The target is urease accessory protein UreE from Bacteroidota.

Target sequence: MLVKEKIGNLSTIDTGNKTIDWLNLEWYETGKRIMHKRSQSGVEVIMKFLNENQNLTQGDVLYQDSESVIAINIQPCEVLIIRPQNMYQMACICYEIGNKHLPLFYEDEEVLVAYDAPLFRLIASSGYQVEKGERKLISPLKTTVAAHGHSGNGETLFSKIMRLTNPQE

Starting binder sequence: DDELTDDEYDDFYMLVDFFEARGVAPALIREYRSLARRFGDAEGEEEKRLFKQMRKVVTKLIAAFLAQLAASGASQ

Computed backbone of the complex, before any changes:
């Protein structure tokens, strides 16, 4: 099955009594343009978002027929749950994590980031209220910086080329 | 060598837009865009073959850009 764009979201479209066939994604896969996945019912789904950024999220619908719906299910993962006590703490933690080029998520006055033991130790030692937990990472803060979801830790080829034309880097 | 990578396509997407905006090798840009349209509808071995061709065109685009940059003396 070839999918070139999402149709909508379960929260906004009428699916009636149709069976939901979930397609599981990790949180770091939601921004990818090409994905070859298999739904829980075994349907092969080839996603090719070649021009438009789809930015998949929980409940996004990829396919619908008379009997079924294929929809995105973001997998829970281990996270750091940070509870800033004031706006100054919020600004500081977002700046510090943003400097590391790590994706940030925000829900219910909590800052969420994927679990990392060194990061947990750093944040805890800095005096923030932080704990480990399990959450779906679905509400990212907007950024112009590439997400850490690029499986490598290295600079992308695009970023390397961009530095050749911008002497400030 | 036949594998598609989502990260590699993202690099191609951003690089081709970047080169097009700067007028780098317009004929290669058109060739890439034609291949990308066909890639969008392709499956199986044809999909892999078209992606390899796209990679070759991007490689040529990067080479053209670097040559243009060197000729202008704008290495910064």
């Amino acid at each position: 099955m070839l999918v070139k764009e999402k149709i909508g979201n379960l929260s906004t479209i009428d699916t009636g009594n149709k069976t939901i066939d979930w397609l599981n994604l990790e949180w770091y896969e939601t921004g990818k343009r090409i994905m070859h996945k298999r739904s829980q019912s075994g349907v092969e789904v080839i996603m090719k978002f070649l021009n438009e950024n789809q930015n998949l999220t929980q409940g996004d619908v990829l396919y619908q027929d008379s009997e079924s719906v294929i929809a995105i299910n973001i997998q829970p993962c281990e996270v750091l749950i940070i509870r800033p006590q004031n706006m100054y703490q919020m600004a500081c933690i977002c700046y510090e994590i943003g400097n590391k080029h790590l994706p940030l998520f925000y829900e219910d006055e909590e800052v969420l980031v994927a679990y990392d033991a060194p990061l947990f130790r750093l944040i805890a030692s800095s005096g923030y209220q932080v704990e480990k937990g399990e959450r779906k990472l679905i509400s990212p803060l907007k950024t112009t910086v590439a997400a850490h979801g690029h499986s490598g830790n290295g600079e992308t080829l695009f970023s390397k080329i961009m530095r050749l034309t911008n002497p400030q880097e | 060598d036949d594998e598609l990578t989502d990260d590699e396509y993202d690099d191609f997407y951003m690089l081709v837009d970047f080169f097009e905006a700067r007028g780098v090798a317009p004929a290669l840009i058109r060739e890439y865009r034609s291949l990308a349209r066909r890639f969008g509808d392709a499956e199986g071995e044809e999909e892999k073959r078209l992606f390899k061709q796209m990679r070759k065109v991007v490689t040529k685009l990067i080479a053209a850009f670097l040559a243009q940059l060197a000729a202008s003396g704008a290495s910064q």

All structures and binding effects described here come from computation, not measurement.

## Variant 1: position 18

As a result of p.Phe18Gln, predicted affinity is essentially unchanged. In the binder's first helix, Phe18 rests against target Phe158, Met162 and Thr165, whereas glutamine meets target Leu157. The binder shifts, bringing its Asp11, Met14 and Leu15 to target Lys160, which may offset the lost hydrophobic contacts. The starting design remains the template, the sequence on which the next variant is built.

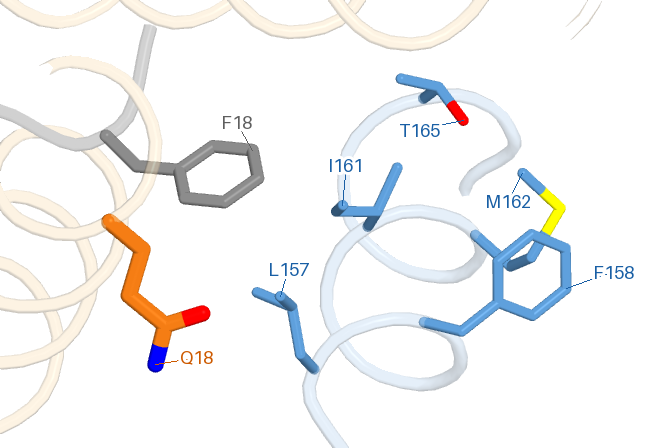
Binder p.Phe18Gln is shown with the old side chain gray, the new one orange, and target Leu157, Phe158, Ile161, Met162 and Thr165 blue. In every panel, a dashed line is a polar contact in that particular model; the text goes by what most predictions agree on, which may be fewer bonds.

## Variant 2: position 47

Adding p.Glu47Asp should make little difference to binding. Glu47, in the binder's third helix, hydrogen-bonds to target His36 and lies along target Lys48, forming a salt bridge. The shorter aspartate keeps only the salt bridge, suggesting that the other contacts add little. The template keeps Glu47.

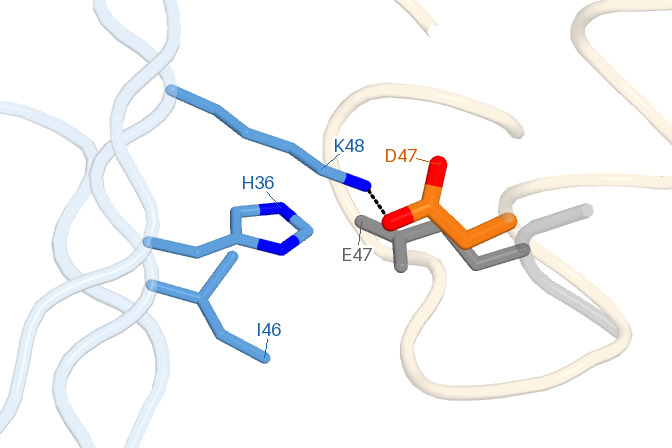
Binder p.Glu47Asp is shown with target His36, Ile46 and Lys48.

## Variant 3: position 6

Predicted binding after p.Asp6Asn is better than that of the template. In the binder's first helix, Asp6 leans on target Lys32 and Ile34. Asparagine stays against Lys32 and hydrogen-bonds to the target backbone at Arg33 and Ile34. A neutral side chain may be easier to bury here than a carboxylate. Elsewhere, binder Asp2 gains a hydrogen bond to the backbone of target His36, and binder Leu69 reaches target Leu164. Asn6 is carried forward.

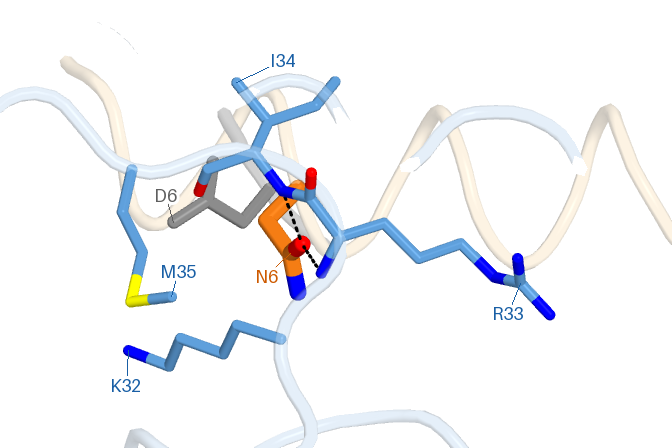
Binder p.Asp6Asn is shown with target Lys32, Arg33, Ile34 and Met35.

## Variant 4: position 11

With p.Asp11Glu, modelled binding stays about where it was. Either acid at this first-helix position hydrogen-bonds to the backbone of target Leu157 and Phe158, while packing moves from target Leu157 to Thr156. With charge and hydrogen bonding preserved, the added length appears to offer little. Asp11 is retained.

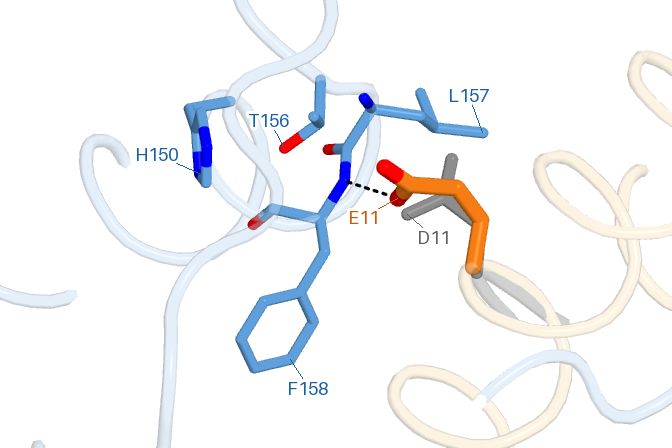
Binder p.Asp11Glu is shown with target His150, Thr156, Leu157 and Phe158.

## Variant 5: position 4

The computed effect of p.Leu4Val on binding is favorable. Leu4, in the loop preceding the binder's first helix, has no consistent contact with the target, but valine settles against target Ile34. This hydrophobic contact may outweigh the accompanying losses: binder Asp2 leaves target His36, and binder Glu3 gives up its salt bridge with target Lys32. Val4 joins the template.

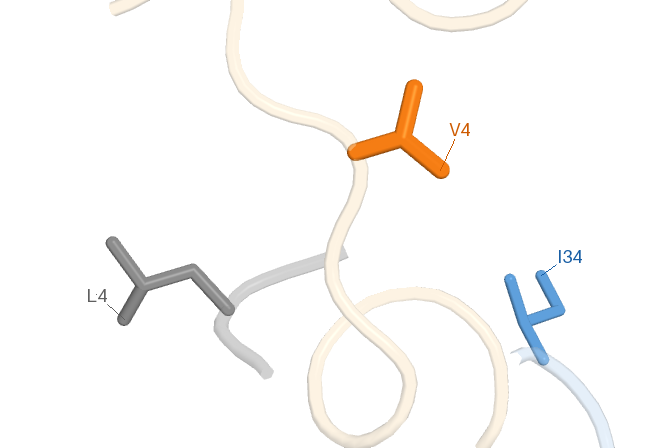
Binder p.Leu4Val is shown beside target Ile34, with the previous binder superimposed on the new pose.

## Variant 6: position 4

The p.Val4Ile variant is predicted to bind less strongly than the template. Both residues touch target Ile34 from the binder loop, and binder Phe65 even gains contact with target Thr165, so the contacts do not explain the decline. Since leucine also ranks below valine, the site may prefer the smaller branched side chain. Val4 stays.

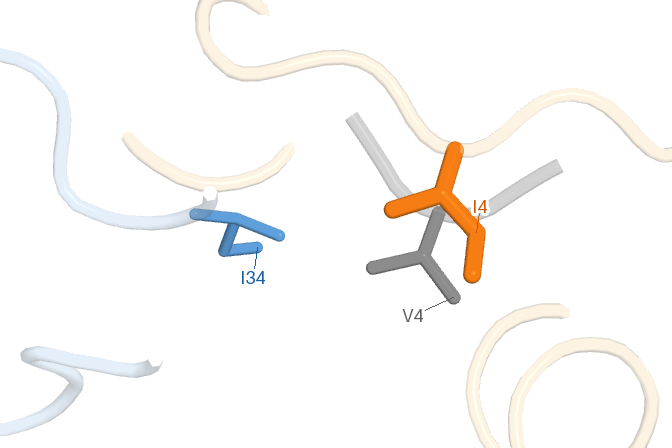
Binder p.Val4Ile is shown with target Ile34.

## Variant 7: position 6

Following p.Asn6Met, predicted affinity is neither appreciably gained nor lost. Methionine remains against target Ile34 but gives up the contact with target Lys32 and the backbone hydrogen bonds, and binder Val4 also leaves Ile34. Meanwhile, binder Asp7 forms a salt bridge with Lys32, and binder Asp10 lies against target Arg33 and hydrogen-bonds to its backbone. These gains may compensate, or the main benefit at position 6 may be the absence of charge, which asparagine and methionine share. The template keeps Asn6.

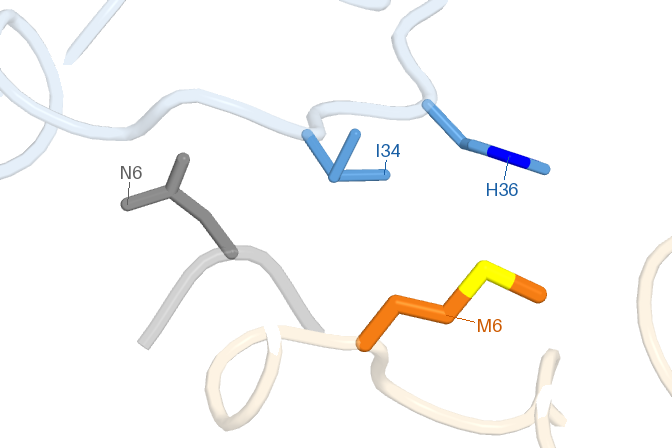
Binder p.Asn6Met is shown with target Ile34 and His36, with the previous binder overlaid on the new pose.

## Variant 8: position 18

Introducing p.Phe18Val is expected to leave binding much the same. In this template, binder Phe18 contacts target Met162. Valine touches both target Phe158 and Met162, and binder Phe65 picks up target Thr165. Together with the glutamine result, this suggests that the position does not need an aromatic ring. Phe18 is retained.

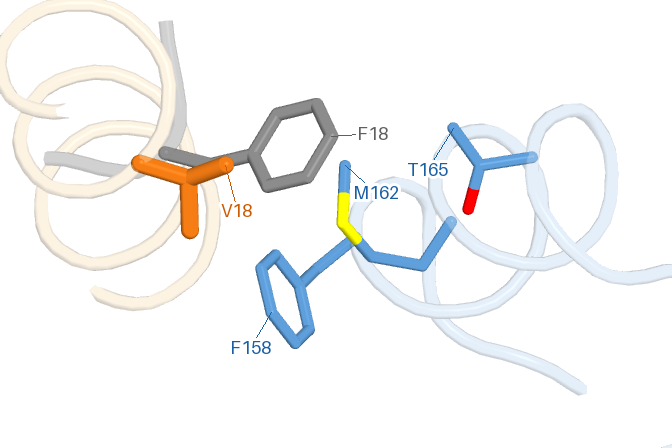
Binder p.Phe18Val is shown with target Phe158, Met162 and Thr165.

## Variant 9: position 36

After p.Ala36Lys, modelled binding surpasses that of the template. Ala36, in the binder's second helix, only grazes target Leu50. Lysine lies against that leucine and hydrogen-bonds to target Asn51, a plausible match for a long aliphatic chain with a polar tip.

More distant changes may also matter. Binder Asp11 exchanges contacts with target Leu157 and Phe158 for a salt bridge with target Arg163, and binder Met14 leaves Phe158. Binder Phe18 and Ile62 reach target Leu157 and Leu164, respectively. Lys36 is carried forward.

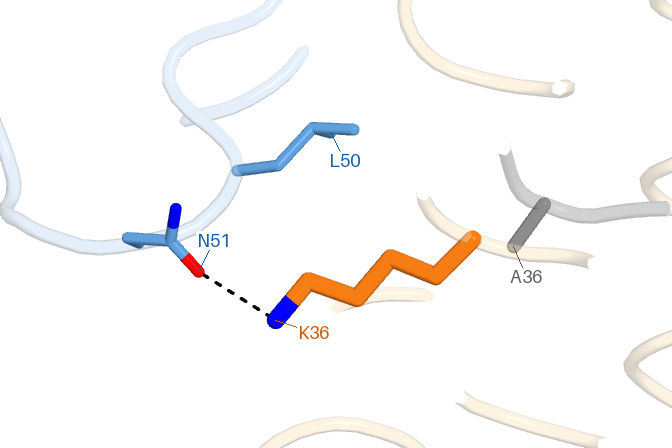
Binder p.Ala36Lys is shown with target Leu50 and Asn51.

## Variant 10: position 11

With p.Asp11Gln, predicted binding holds roughly steady. The neutral amide gives up the salt bridge with target Arg163 and hydrogen-bonds to the backbone of target Phe158. Binder Met14, Leu15 and Phe18 gather against that phenylalanine, while binder Phe18 leaves target Leu157 and binder Ile62 leaves target Leu164 and Thr165. The exchanges appear to balance, so a negative charge seems optional here. Asp11 stays.

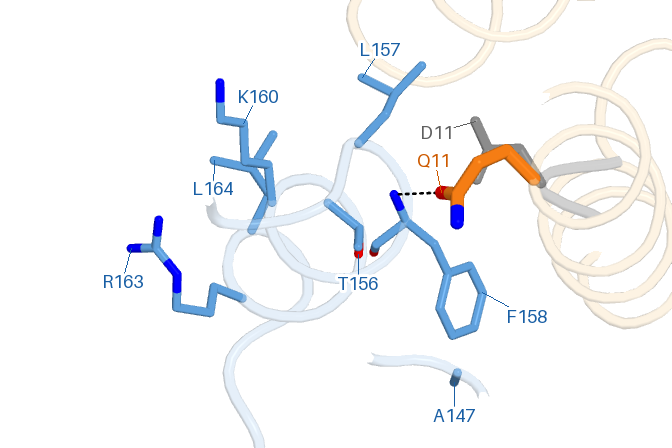
Binder p.Asp11Gln is shown with target residues including Leu157, Phe158, Lys160 and Arg163.

## Variant 11: position 10

The predicted effect of p.Asp10Glu on binding is favorable. Asp10, in the binder's first helix, already forms a salt bridge with target Arg33. Glutamate preserves it and also lies against the arginine. The extra methylene probably supplies the reach to combine charge pairing with close packing. Glu10 enters the template.

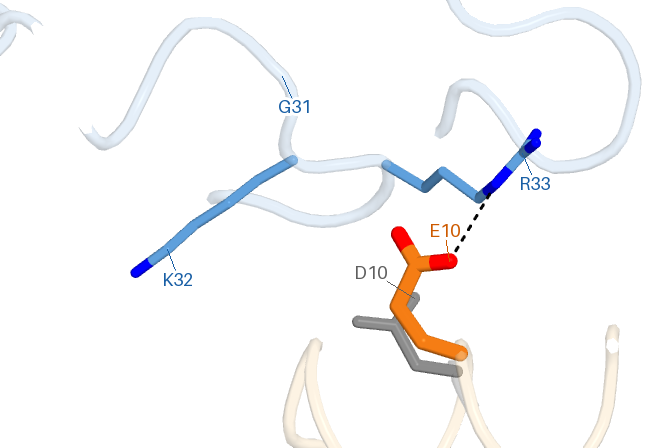
Binder p.Asp10Glu is shown with target Gly31, Lys32 and Arg33.

## Variant 12: position 62

The p.Ile62Val variant is expected to bind about as strongly as the template. From the binder's third helix, Ile62 touches target Leu164 and Thr165, whereas valine touches target Ile161 and Thr165. Binder Met14 and Leu15 lose contact with target Leu157 and Ile161, respectively. This helical part of the target seems to accept either hydrophobic arrangement. Ile62 is retained.

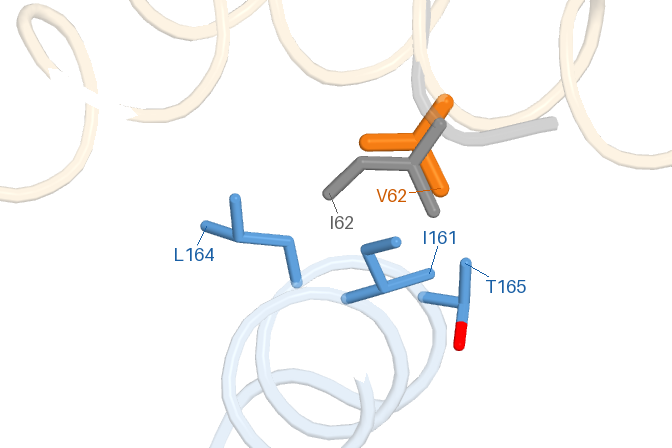
Binder p.Ile62Val is shown with target Ile161, Leu164 and Thr165.

## Variant 13: position 39

As a result of p.Phe39Gln, a great deal of predicted affinity is lost. Phe39, in the binder's second helix, nestles against target Ile34, Lys48 and Leu50, and its backbone hydrogen-bonds to Lys48. The glutamine variant cannot be placed reliably on the target, so its contacts are unknown. A flexible polar amide probably cannot replace the ring's broad nonpolar surface, which may anchor the binder. The template keeps Phe39.

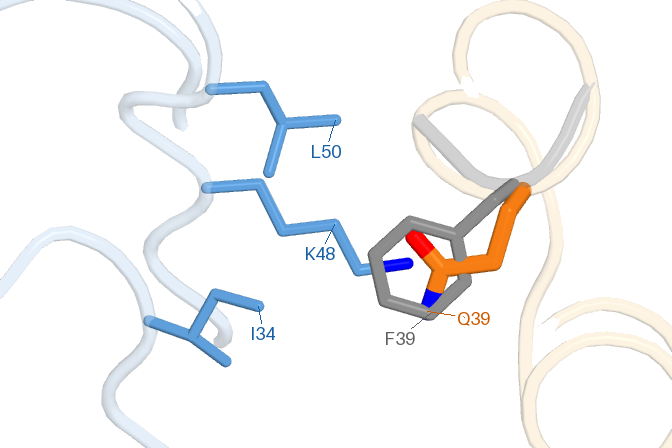
Binder p.Phe39Gln is shown with target Ile34, Lys48 and Leu50, with the variant superimposed on the template's pose.

## Variant 14: position 14

Adding p.Met14Tyr should leave modelled binding about the same. Met14, in the binder's first helix, lies against target Leu157 and Lys160, while tyrosine meets target Phe158 instead. One packing arrangement apparently replaces another of similar value. Met14 stays.

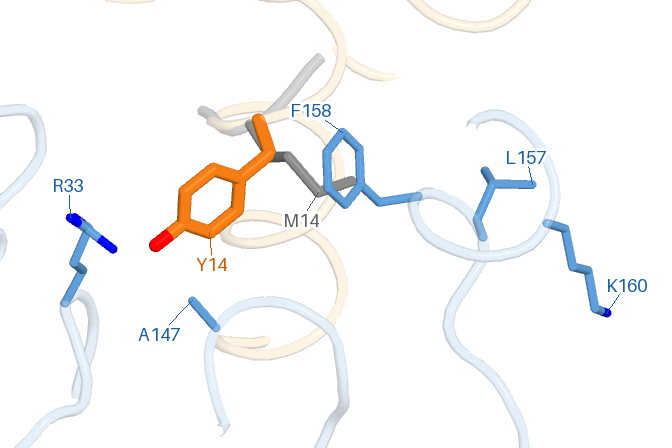
Binder p.Met14Tyr is shown with target Arg33, Ala147, Leu157, Phe158 and Lys160.

## Variant 15: position 45

Predicted binding after p.Glu45Ala is on par with that of the template. Neither residue at this position in the binder's third helix makes a persistent contact with the target, which probably explains why removing the charge matters little. Glu45 is retained.

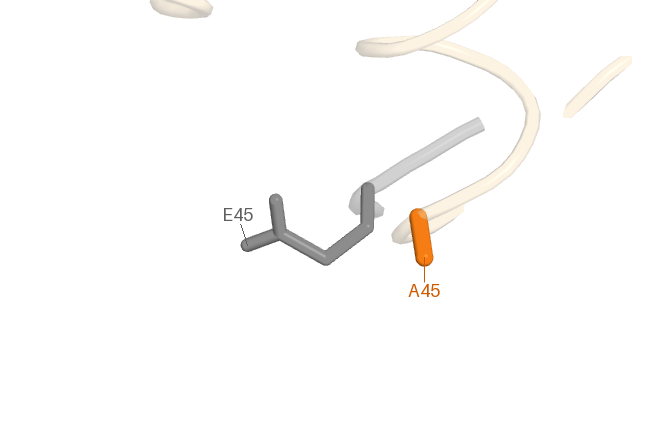
Binder p.Glu45Ala is shown, with no target residue near enough to be drawn.

## Final design

The best design overall is variant 11, which combines p.Leu4Val, p.Asp6Asn, p.Asp10Glu and p.Ala36Lys. It is predicted to bind far better than the starting design, and its interface is modelled with confidence.

Final binder sequence: DDEVTNDEYEDFYMLVDFFEARGVAPALIREYRSLKRRFGDAEGEEEKRLFKQMRKVVTKLIAAFLAQLAASGASQ

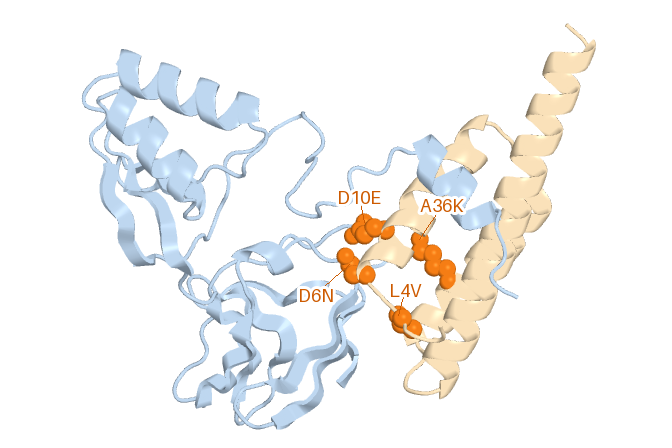
The whole final complex is shown with the target pale blue, the binder pale orange, and the side chains that differ from the start as orange spheres.

## What the predictions favor

The predictions favor a close fit to target Lys32 to Ile34 and Lys48 to Asn51, where every retained substitution makes contact. Binder Phe39 appears to be the hydrophobic anchor. Around it, the preferred binder residues are a compact valine at 4 against target Ile34, an uncharged asparagine or methionine at 6, a glutamate at 10 long enough to lie along target Arg33, and a lysine at 36 spanning target Leu50 and Asn51. Binder Tyr9 and Tyr13 also cover this surface, although their importance is untested, and either acid at binder position 47 pairs with target Lys48.

The target helix from Leu157 to Thr165 is met mostly by hydrophobic binder residues and appears more tolerant: the substitutions tried at binder positions 11, 14, 18 and 62 rearrange contacts with little predicted effect. The choices the predictions disfavor are leucine or isoleucine at 4, aspartate at 6 or 10, alanine at 36 and, most of all, a polar glutamine in place of the aromatic ring at 39.